Engineer: The surface to cover is a stretch of helix, a neighbouring strand and nearby loops on cofilin, an actin-binding protein, from the Fusarium oxysporum species complex.

The target sequence is: MASSITVSPDCSTAYTQLKDDKKYTYIIYRIVGKEIVTGETSEDGQWEDLQENLHKKGPAFAVYDFGESYGHKIAFISWTPGDTTARTKMIYGSVRDTVRHSLDNFSLHINAYDAGDIDKGGVLRLLD

The starting 64-residue minibinder is: SEELKKEVLELGEELWNTQMAMQKVLNKLELKADGEEKEKVKKISRERAKEFKEIVKPFLEILQ

Modelled complex:
């Protein structure tokens, strides 16, 4: 099973800090070994900062809080860019629902494969 | 069986490309749908993701 991969408890702790405490605007999660862990957090990052991080660092899962102006709607992003190796694509694709179900209360799910899928204007239109 | 692993990686890439194409269509439909139709599209999208997980599982086991 690809899928001895488990979600580290720190992922839920960080998400609670984003969701309930409003400590973070976004969190990036990565697979390290056989575990999904919290990779990066930002207390005041904007969507553009998240985009830059995802482009620079490759495949990841992320959550983003659009803030008070959008009722604190939260997006779950599954980022597997096209230059990702076939093995990594299969691994991230196979654990996506496990990660999403370990975290909760998302208003929006984004399966992102290229820059157009995380274009700010496009994503904001999905929020209405 | 490096040759088997090479075949599995090539097939995995093709499966991923097919999944990507389906998900892009489903994302567009989800954007345009509302109410009950939007939930139907979301359920289809979730089902496709679960199916992908099961399809790639034996491939990933071979690559270990």
């Amino acid at each position: 099973m690809a899928s001895s991969i488990t979600v580290s408890p720190d992922c839920s702790t960080a998400y609670t800090q984003l969701k309930d405490d409003k400590k973070y605007t976004y969190i990036i999660y990565r697979i390290v070994g056989k575990e999904i862990v919290t990779g990066e957090t930002s207390e005041d990052g904007q969507w553009e900062d998240l985009q830059e991080n995802l482009h620079k660092k490759g495949p990841a899962f992320a959550v983003y809080d659009f803030g008070e102006s959008y009722g604190h709607k939260i997006a779950f992003i599954s980022w597997t860019p096209g230059d990702t190796t076939a093995r990594t694509k299969m691994i991230y694709g196979s654990v996506r629902d496990t990660v999403r179900h370990s975290l909760d209360n998302f208003s929006l799910h984004i399966n992102a494969y290229d820059a157009g899928d995380i274009d700010k204007g496009g994503v904001l239109r999905l929020l209405d | 069986s490096e040759e088997l692993k090479k075949e599995v990686l090539e097939l995995g890439e093709e499966l991923w490309n097919t999944q990507m194409a389906m998900q892009k269509v489903l994302n567009k439909l989800e954007l345009k749908a509302d109410g009950e139709e939007k939930e139907k599209v979301k359920k289809i999208s979730r089902e496709r993701a679960k199916e992908f997980k099961e399809i790639v599982k034996p491939f990933l086991e071979i690559l270990q």

Analyst: All structures and outcomes here come from computation, not measurement. Each mutant is built on the best design so far, called the reference, and compared with it. Residues are the binder's unless marked as the target's.

Engineer: Take L to I at position 9, L to S at 31 and V to I at 56. In the first helix, L9 touches target R87 and L31 target L126; in the second, V56 touches target M90. What would you anticipate?

Analyst: A predicted decline in binding, so the start remains the reference. The mutant cannot be placed reliably on the target, and no single change can be blamed.

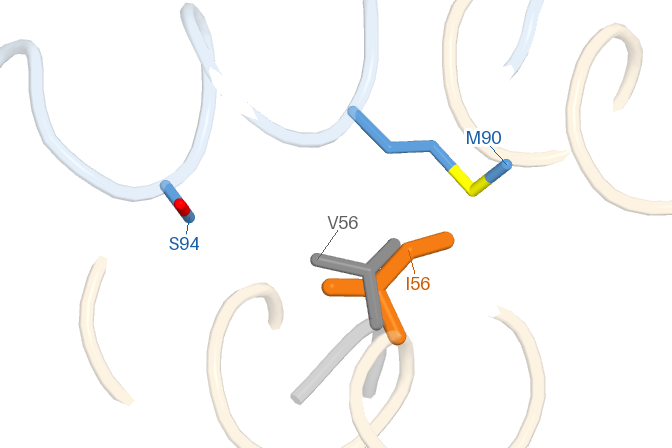
V to I at position 56 near target M90 and S94, with the old side chain gray, the new one orange and target residues blue. Only one of the repeated predictions is pictured each time, with dashes for its possible hydrogen bonds; the text follows the consensus of the predictions, so the two can differ.

Engineer: K53 rests against target S94, and L63 against target R87. Is K to E at position 53, with L to Q at 63, neutral for binding?

Analyst: No, it is predicted to be detrimental. There is no dependable bound structure to show whether the reversed charge or the lost leucine matters.

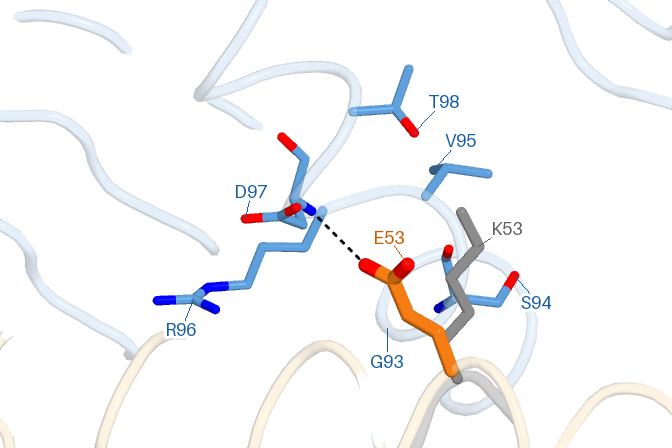
K to E at position 53, beside target residues G93 to T98.

Engineer: Should I prioritize E to D at position 13 with L to F at 31? E13 touches target A86 and forms a salt bridge with target K89; L31 meets target L126.

Analyst: No, predicted binding falls. A shorter acid might reach the lysine less easily, but the placement is uncertain, and the phenylalanine could also be responsible.

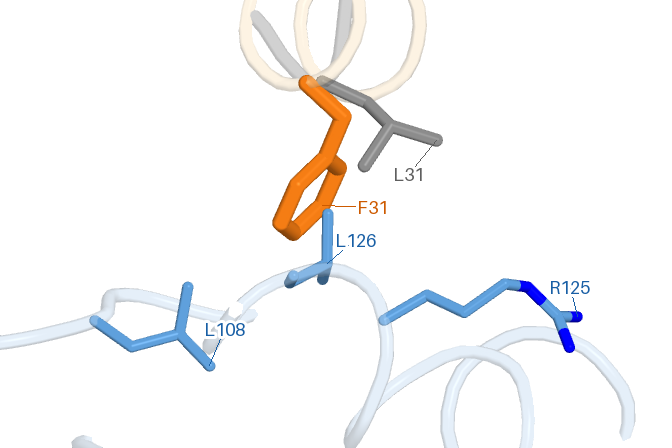
L to F at position 31, overlaid on the reference pose near target L108, R125 and L126.

Engineer: M20 lies against target Y113. Is the mutant with M to I at position 20 a poorer binder?

Analyst: Yes, it is modelled as poorer, with no trustworthy pose. Isoleucine branches near the backbone and perhaps fits against the ring less well than flexible methionine.

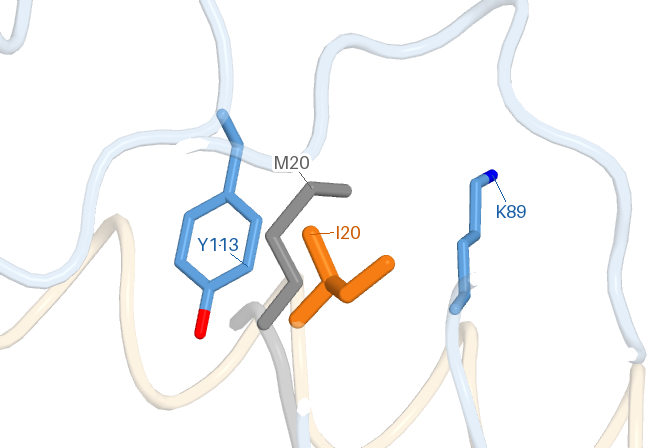
M to I at position 20, near target K89 and Y113.

Engineer: Now M to P at position 20, K to R at 57 and L to A at 63. M20 and L63 touch target Y113 and R87 respectively; K57 has no lasting contact. True or false: this binds less tightly.

Analyst: True, as predicted, and no clear binding mode emerges. Proline may disrupt the first helix, though its effect is not isolated.

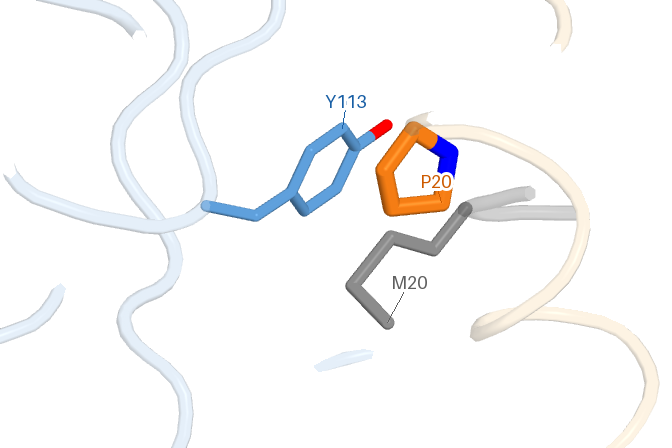
M to P at position 20, beside target Y113.

Engineer: What would you expect from A to Y at position 49 and V to E at 56? A49 grazes target R96 and D97, and V56 sits on target M90.

Analyst: A decline in computed binding. The geometry is unresolved, so crowding by tyrosine and a charge against methionine are only possible explanations.

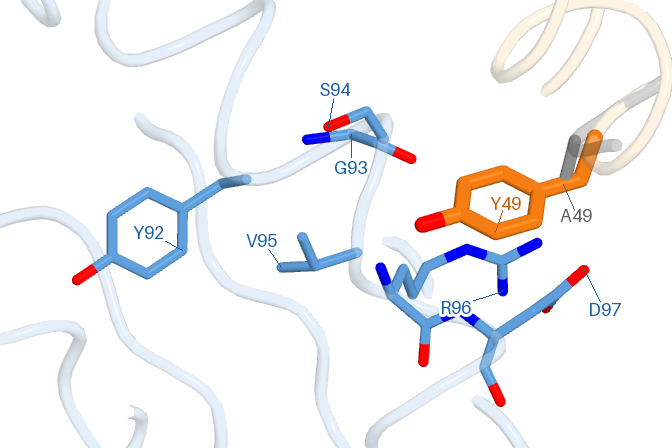
A to Y at position 49, overlaid on the reference pose beside target Y92 to D97.

Engineer: Is V to W at position 56, with L to Y at 63, neutral? The old residues contact target M90 and R87 respectively.

Analyst: No, the prediction is unfavorable, without a convincing complex. The rings may be too bulky for these sites.

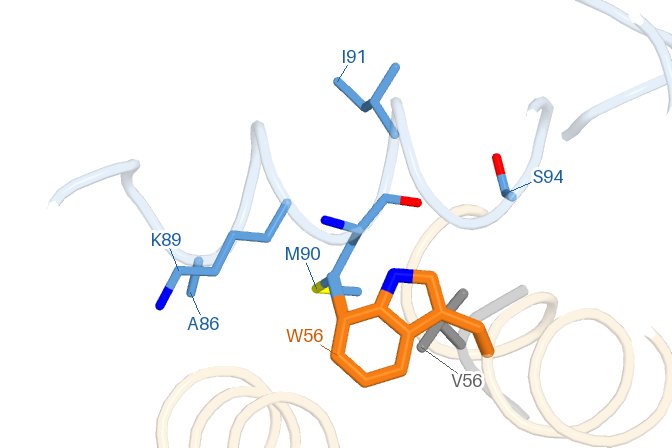
V to W at position 56, near target M90, I91 and S94.

Engineer: Should I prioritize F to R at position 52 with E to D at 61? F52 covers target G93, while E61 has no consistent partner.

Analyst: No, expected binding falls, and the start is still the reference. The pose is uncertain, but the surface exposed at a glycine plausibly suits a flat ring better than a charged chain.

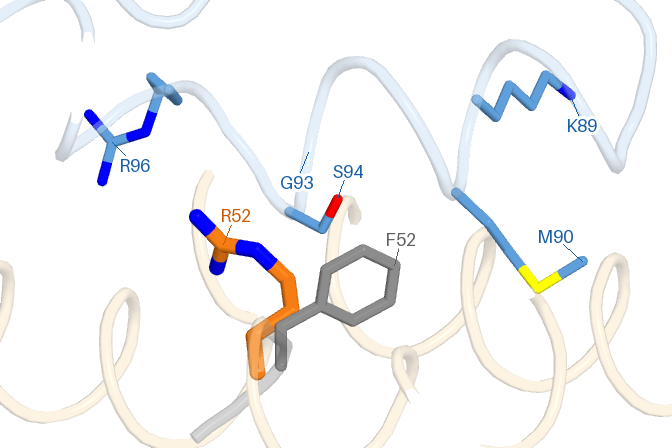
F to R at position 52, overlaid on the reference pose near target M90, G93 and S94.

Engineer: Q23 hydrogen-bonds to target N111 and leans on target Y113. Does Q to N at position 23 make a poorer binder?

Analyst: No, it is predicted to bind better and becomes the reference. N23 touches both residues and hydrogen-bonds to target Y113 instead, while K24 loses contact with that ring. The shorter amide probably suits the spacing here.

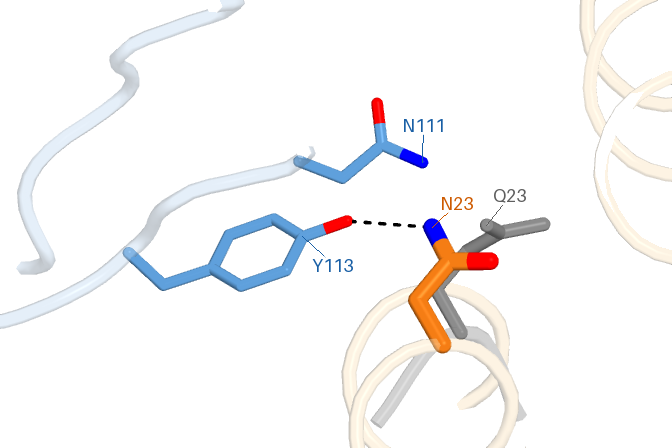
Q to N at position 23, with target N111 and Y113.

Engineer: Next, Q to Y at position 19 and N to E at 27. Q19 only brushes target Y113, and N27 target N111. True or false: this binds less tightly.

Analyst: False; modelled binding is tighter, and both changes are kept. Y19 lies over target G93. E27 touches target H109 and hydrogen-bonds to the backbone and side chain of target N111. W16 gains a hydrogen bond to the backbone of target K89, A49 meets target D97, and M20 shifts to target N111, while M20 and N23 both leave target Y113. The longer side chains may close gaps, but their contributions cannot be separated.

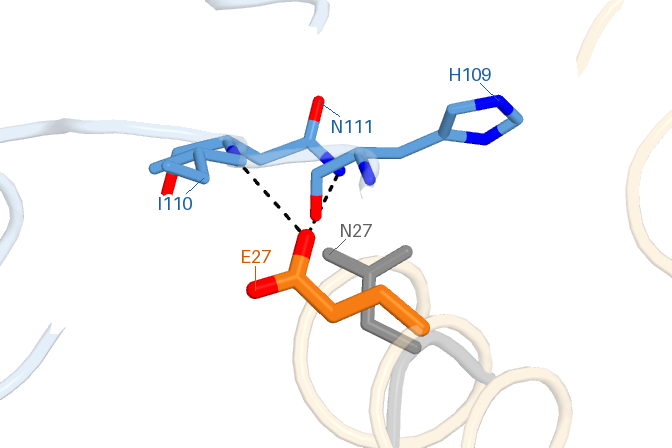
N to E at position 27, with the old binder overlaid on the new pose near target H109, I110 and N111.

Engineer: What do you anticipate from M to L at position 20, E to H at 30 and L to W at 63? M20 touches target N111, E30 skims target H109, and L63 meets target R87.

Analyst: A large predicted decline, so the reference stands. No reliable structure explains it, although every mutant replacing L63 so far has fared worse, always alongside other changes.

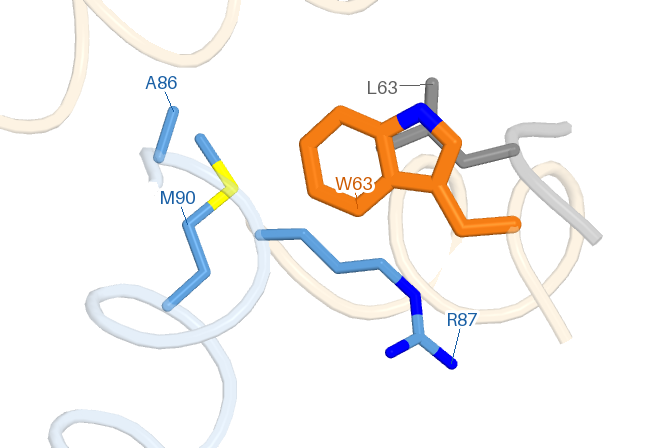
L to W at position 63, near target A86, R87 and M90.

Engineer: L31 contacts target L126, and F59 target M90. Is L to N at position 31, with F to L at 59, neutral?

Analyst: No, it is computed to be beneficial, and both carry forward. L59 stays on target M90, while N31 hardly reaches target L126. M20 returns from target N111 to target Y113, L9 loses a contact with target A86, and W16 loses its hydrogen bond. These contacts do not explain the gain.

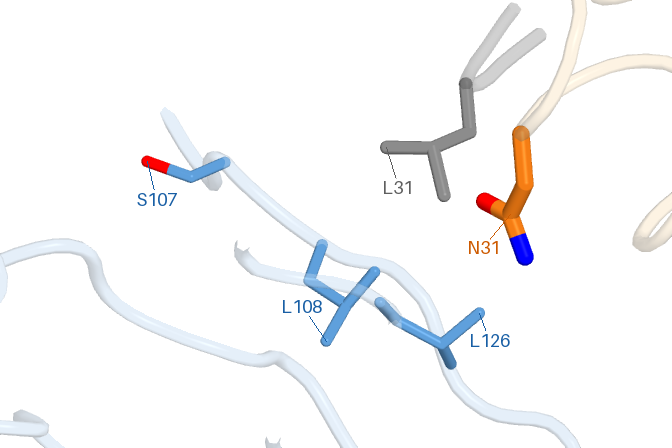
L to N at position 31, near target S107, L108 and L126.

Engineer: Should I prioritize L to K at position 15 with R to H at 46? L15 makes no stable target contact, and R46 grazes target D97 and H101.

Analyst: Yes, predicted binding rises, making this the reference. H46 hydrogen-bonds to target D97, while K15 stays off the target. L9, Y19 and E27 pick up contacts seen earlier, with target A86, G93 and H109 respectively. Compact histidine may meet the acid more steadily than arginine, though K15 could contribute indirectly.

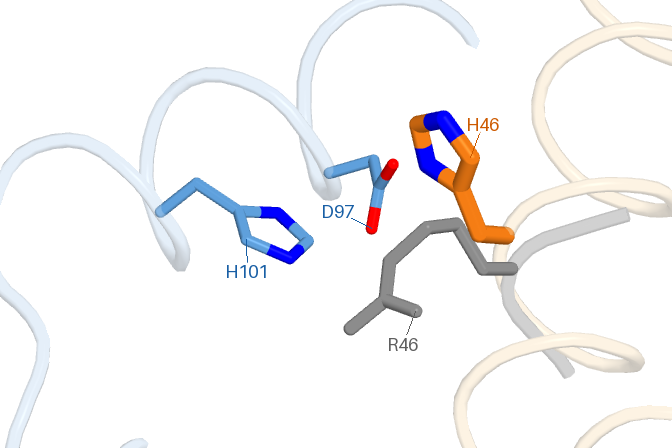
R to H at position 46, with target D97 and H101.

Engineer: W16 nestles against target T80, K89, G93 and Y113; M22 has no regular target partner. Is W to F at position 16, with M to P at 22, a poorer binder?

Analyst: Yes, poorer by prediction. F16 keeps those contacts except target G93, which Y19 also loses. P22 stays off the target but may distort the helix carrying both rings.

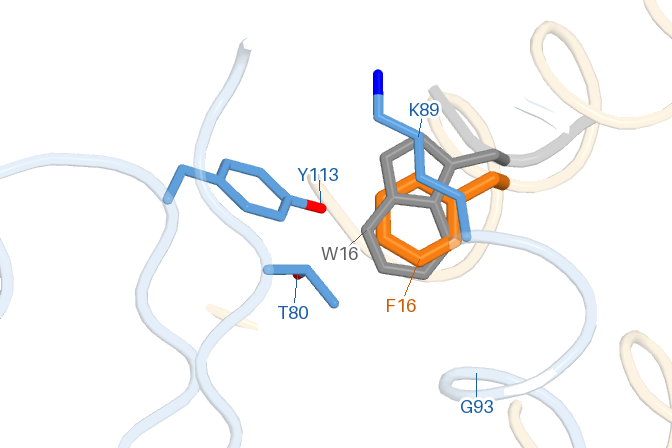
W to F at position 16, among target T80, K89, G93 and Y113.

Engineer: Consider W to D at position 16 and K to D at 42. W16 occupies that same site, and K42 just reaches target R100. True or false: binding is weaker.

Analyst: True; it is predicted to be far weaker, with no credible pose. A small acid probably cannot replace the ring's broad packing, although D42 may share the blame.

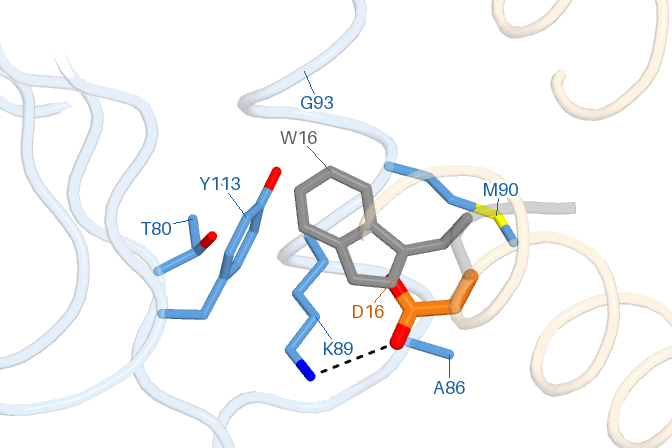
W to D at position 16, near target T80, K89, G93 and Y113.

Engineer: What about W to F at position 16, N to K at 17 and V to I at 25? Only W16 steadily touches the target, at the site just described.

Analyst: A modelled decline, leaving the reference unchanged. F16 retains all of tryptophan's partners, and E13 gains packing against target K89, but F52 loses target M90. That loss might matter, but the cause is unclear.

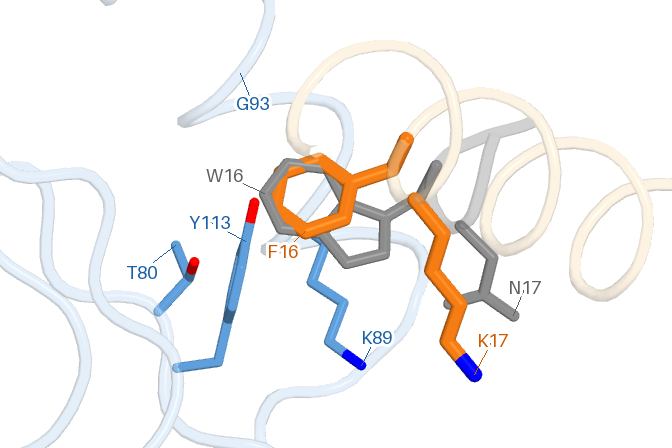
W to F at position 16 and N to K at 17, with target T80, K89, G93 and Y113.

Engineer: Take V to A at position 8, W to F at 16 and K to E at 42. V8 lacks a steady contact, W16 fills its usual site, and K42 brushes target R100. Is that neutral?

Analyst: No, it benefits predicted binding, and all three are kept. A8 grazes target M90, F16 touches target T80, K89 and Y113, and E42 has no lasting partner. N23 gains packing on target N111, K24 hydrogen-bonds to that residue's backbone, and E30 meets target H109. The first helix may sit better along the strand. F16 also appears in two poorer mutants, so it cannot take the credit alone.

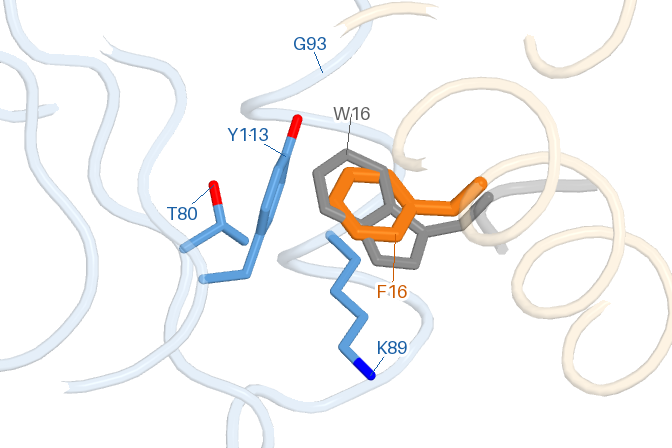
W to F at position 16, beside target T80, K89, G93 and Y113.

Engineer: Should I prioritize E to D at position 30 with K to L at 53? E30 forms a salt bridge with target R100 and touches target H109; K53 rests on target S94.

Analyst: No, computed binding falls. D30 hydrogen-bonds to target H109 but lacks the salt bridge, perhaps because it is too short. L53 only skims target A2, S3 and S94. Y19, N23 and F52 also lose target G93, N111 and M90 respectively. Either change could be responsible.

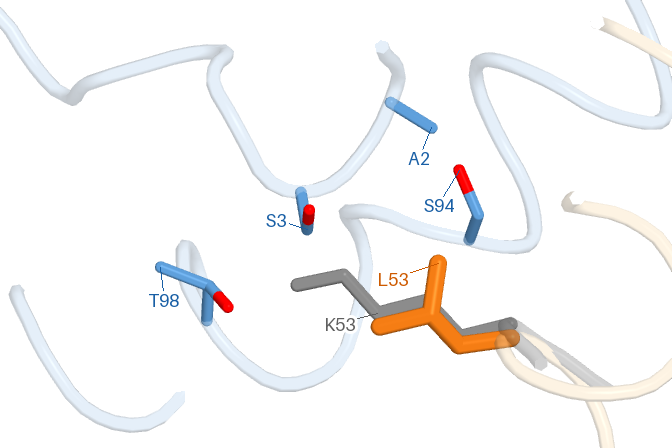
K to L at position 53, near target A2, S3, S94 and T98.

Engineer: Which design comes out best overall?

Analyst: The one carrying A8, K15, F16, Y19, N23, E27, N31, E42, H46 and L59. It is predicted to bind far better than the start, with a confidently modelled interface.

Its sequence is: SEELKKEALELGEEKFNTYMAMNKVLEKLENKADGEEKEKVEKISHERAKEFKEIVKPLLEILQ

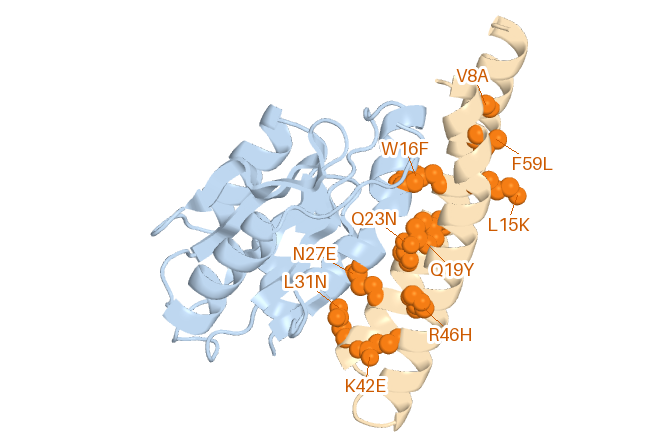
The whole final complex, with the target pale blue, the binder pale orange and side chains that differ from the start as orange spheres.

Engineer: So what does this target want from a binder?

Analyst: The predictions favor nonpolar cover around target M90, from F52, V56, L59 and L60, with L9 and L63 against target R87. They favor an aromatic ring at 16 among target T80, K89 and Y113, flexible M20 against that tyrosine, and rings at 19 and 52 over target G93.

Along the strand they favor polar side chains: short N23 against target N111, K24 and E27 hydrogen-bonding to its backbone, and N31 bonding to the backbone of target H109. E13, K24 and E30 form salt bridges with target K89, D117 and R100 respectively, while H46 hydrogen-bonds to target D97 and K53 rests on target S94.

They disfavor prolines in the first helix, isoleucine at 20, charges at 16, 52 or 56, shorter acids at 13 or 30, and replacing K53, V56 or L63. Only N23 and I20 are assessed as single changes, so the other preferences are inferred from contacts and combined changes.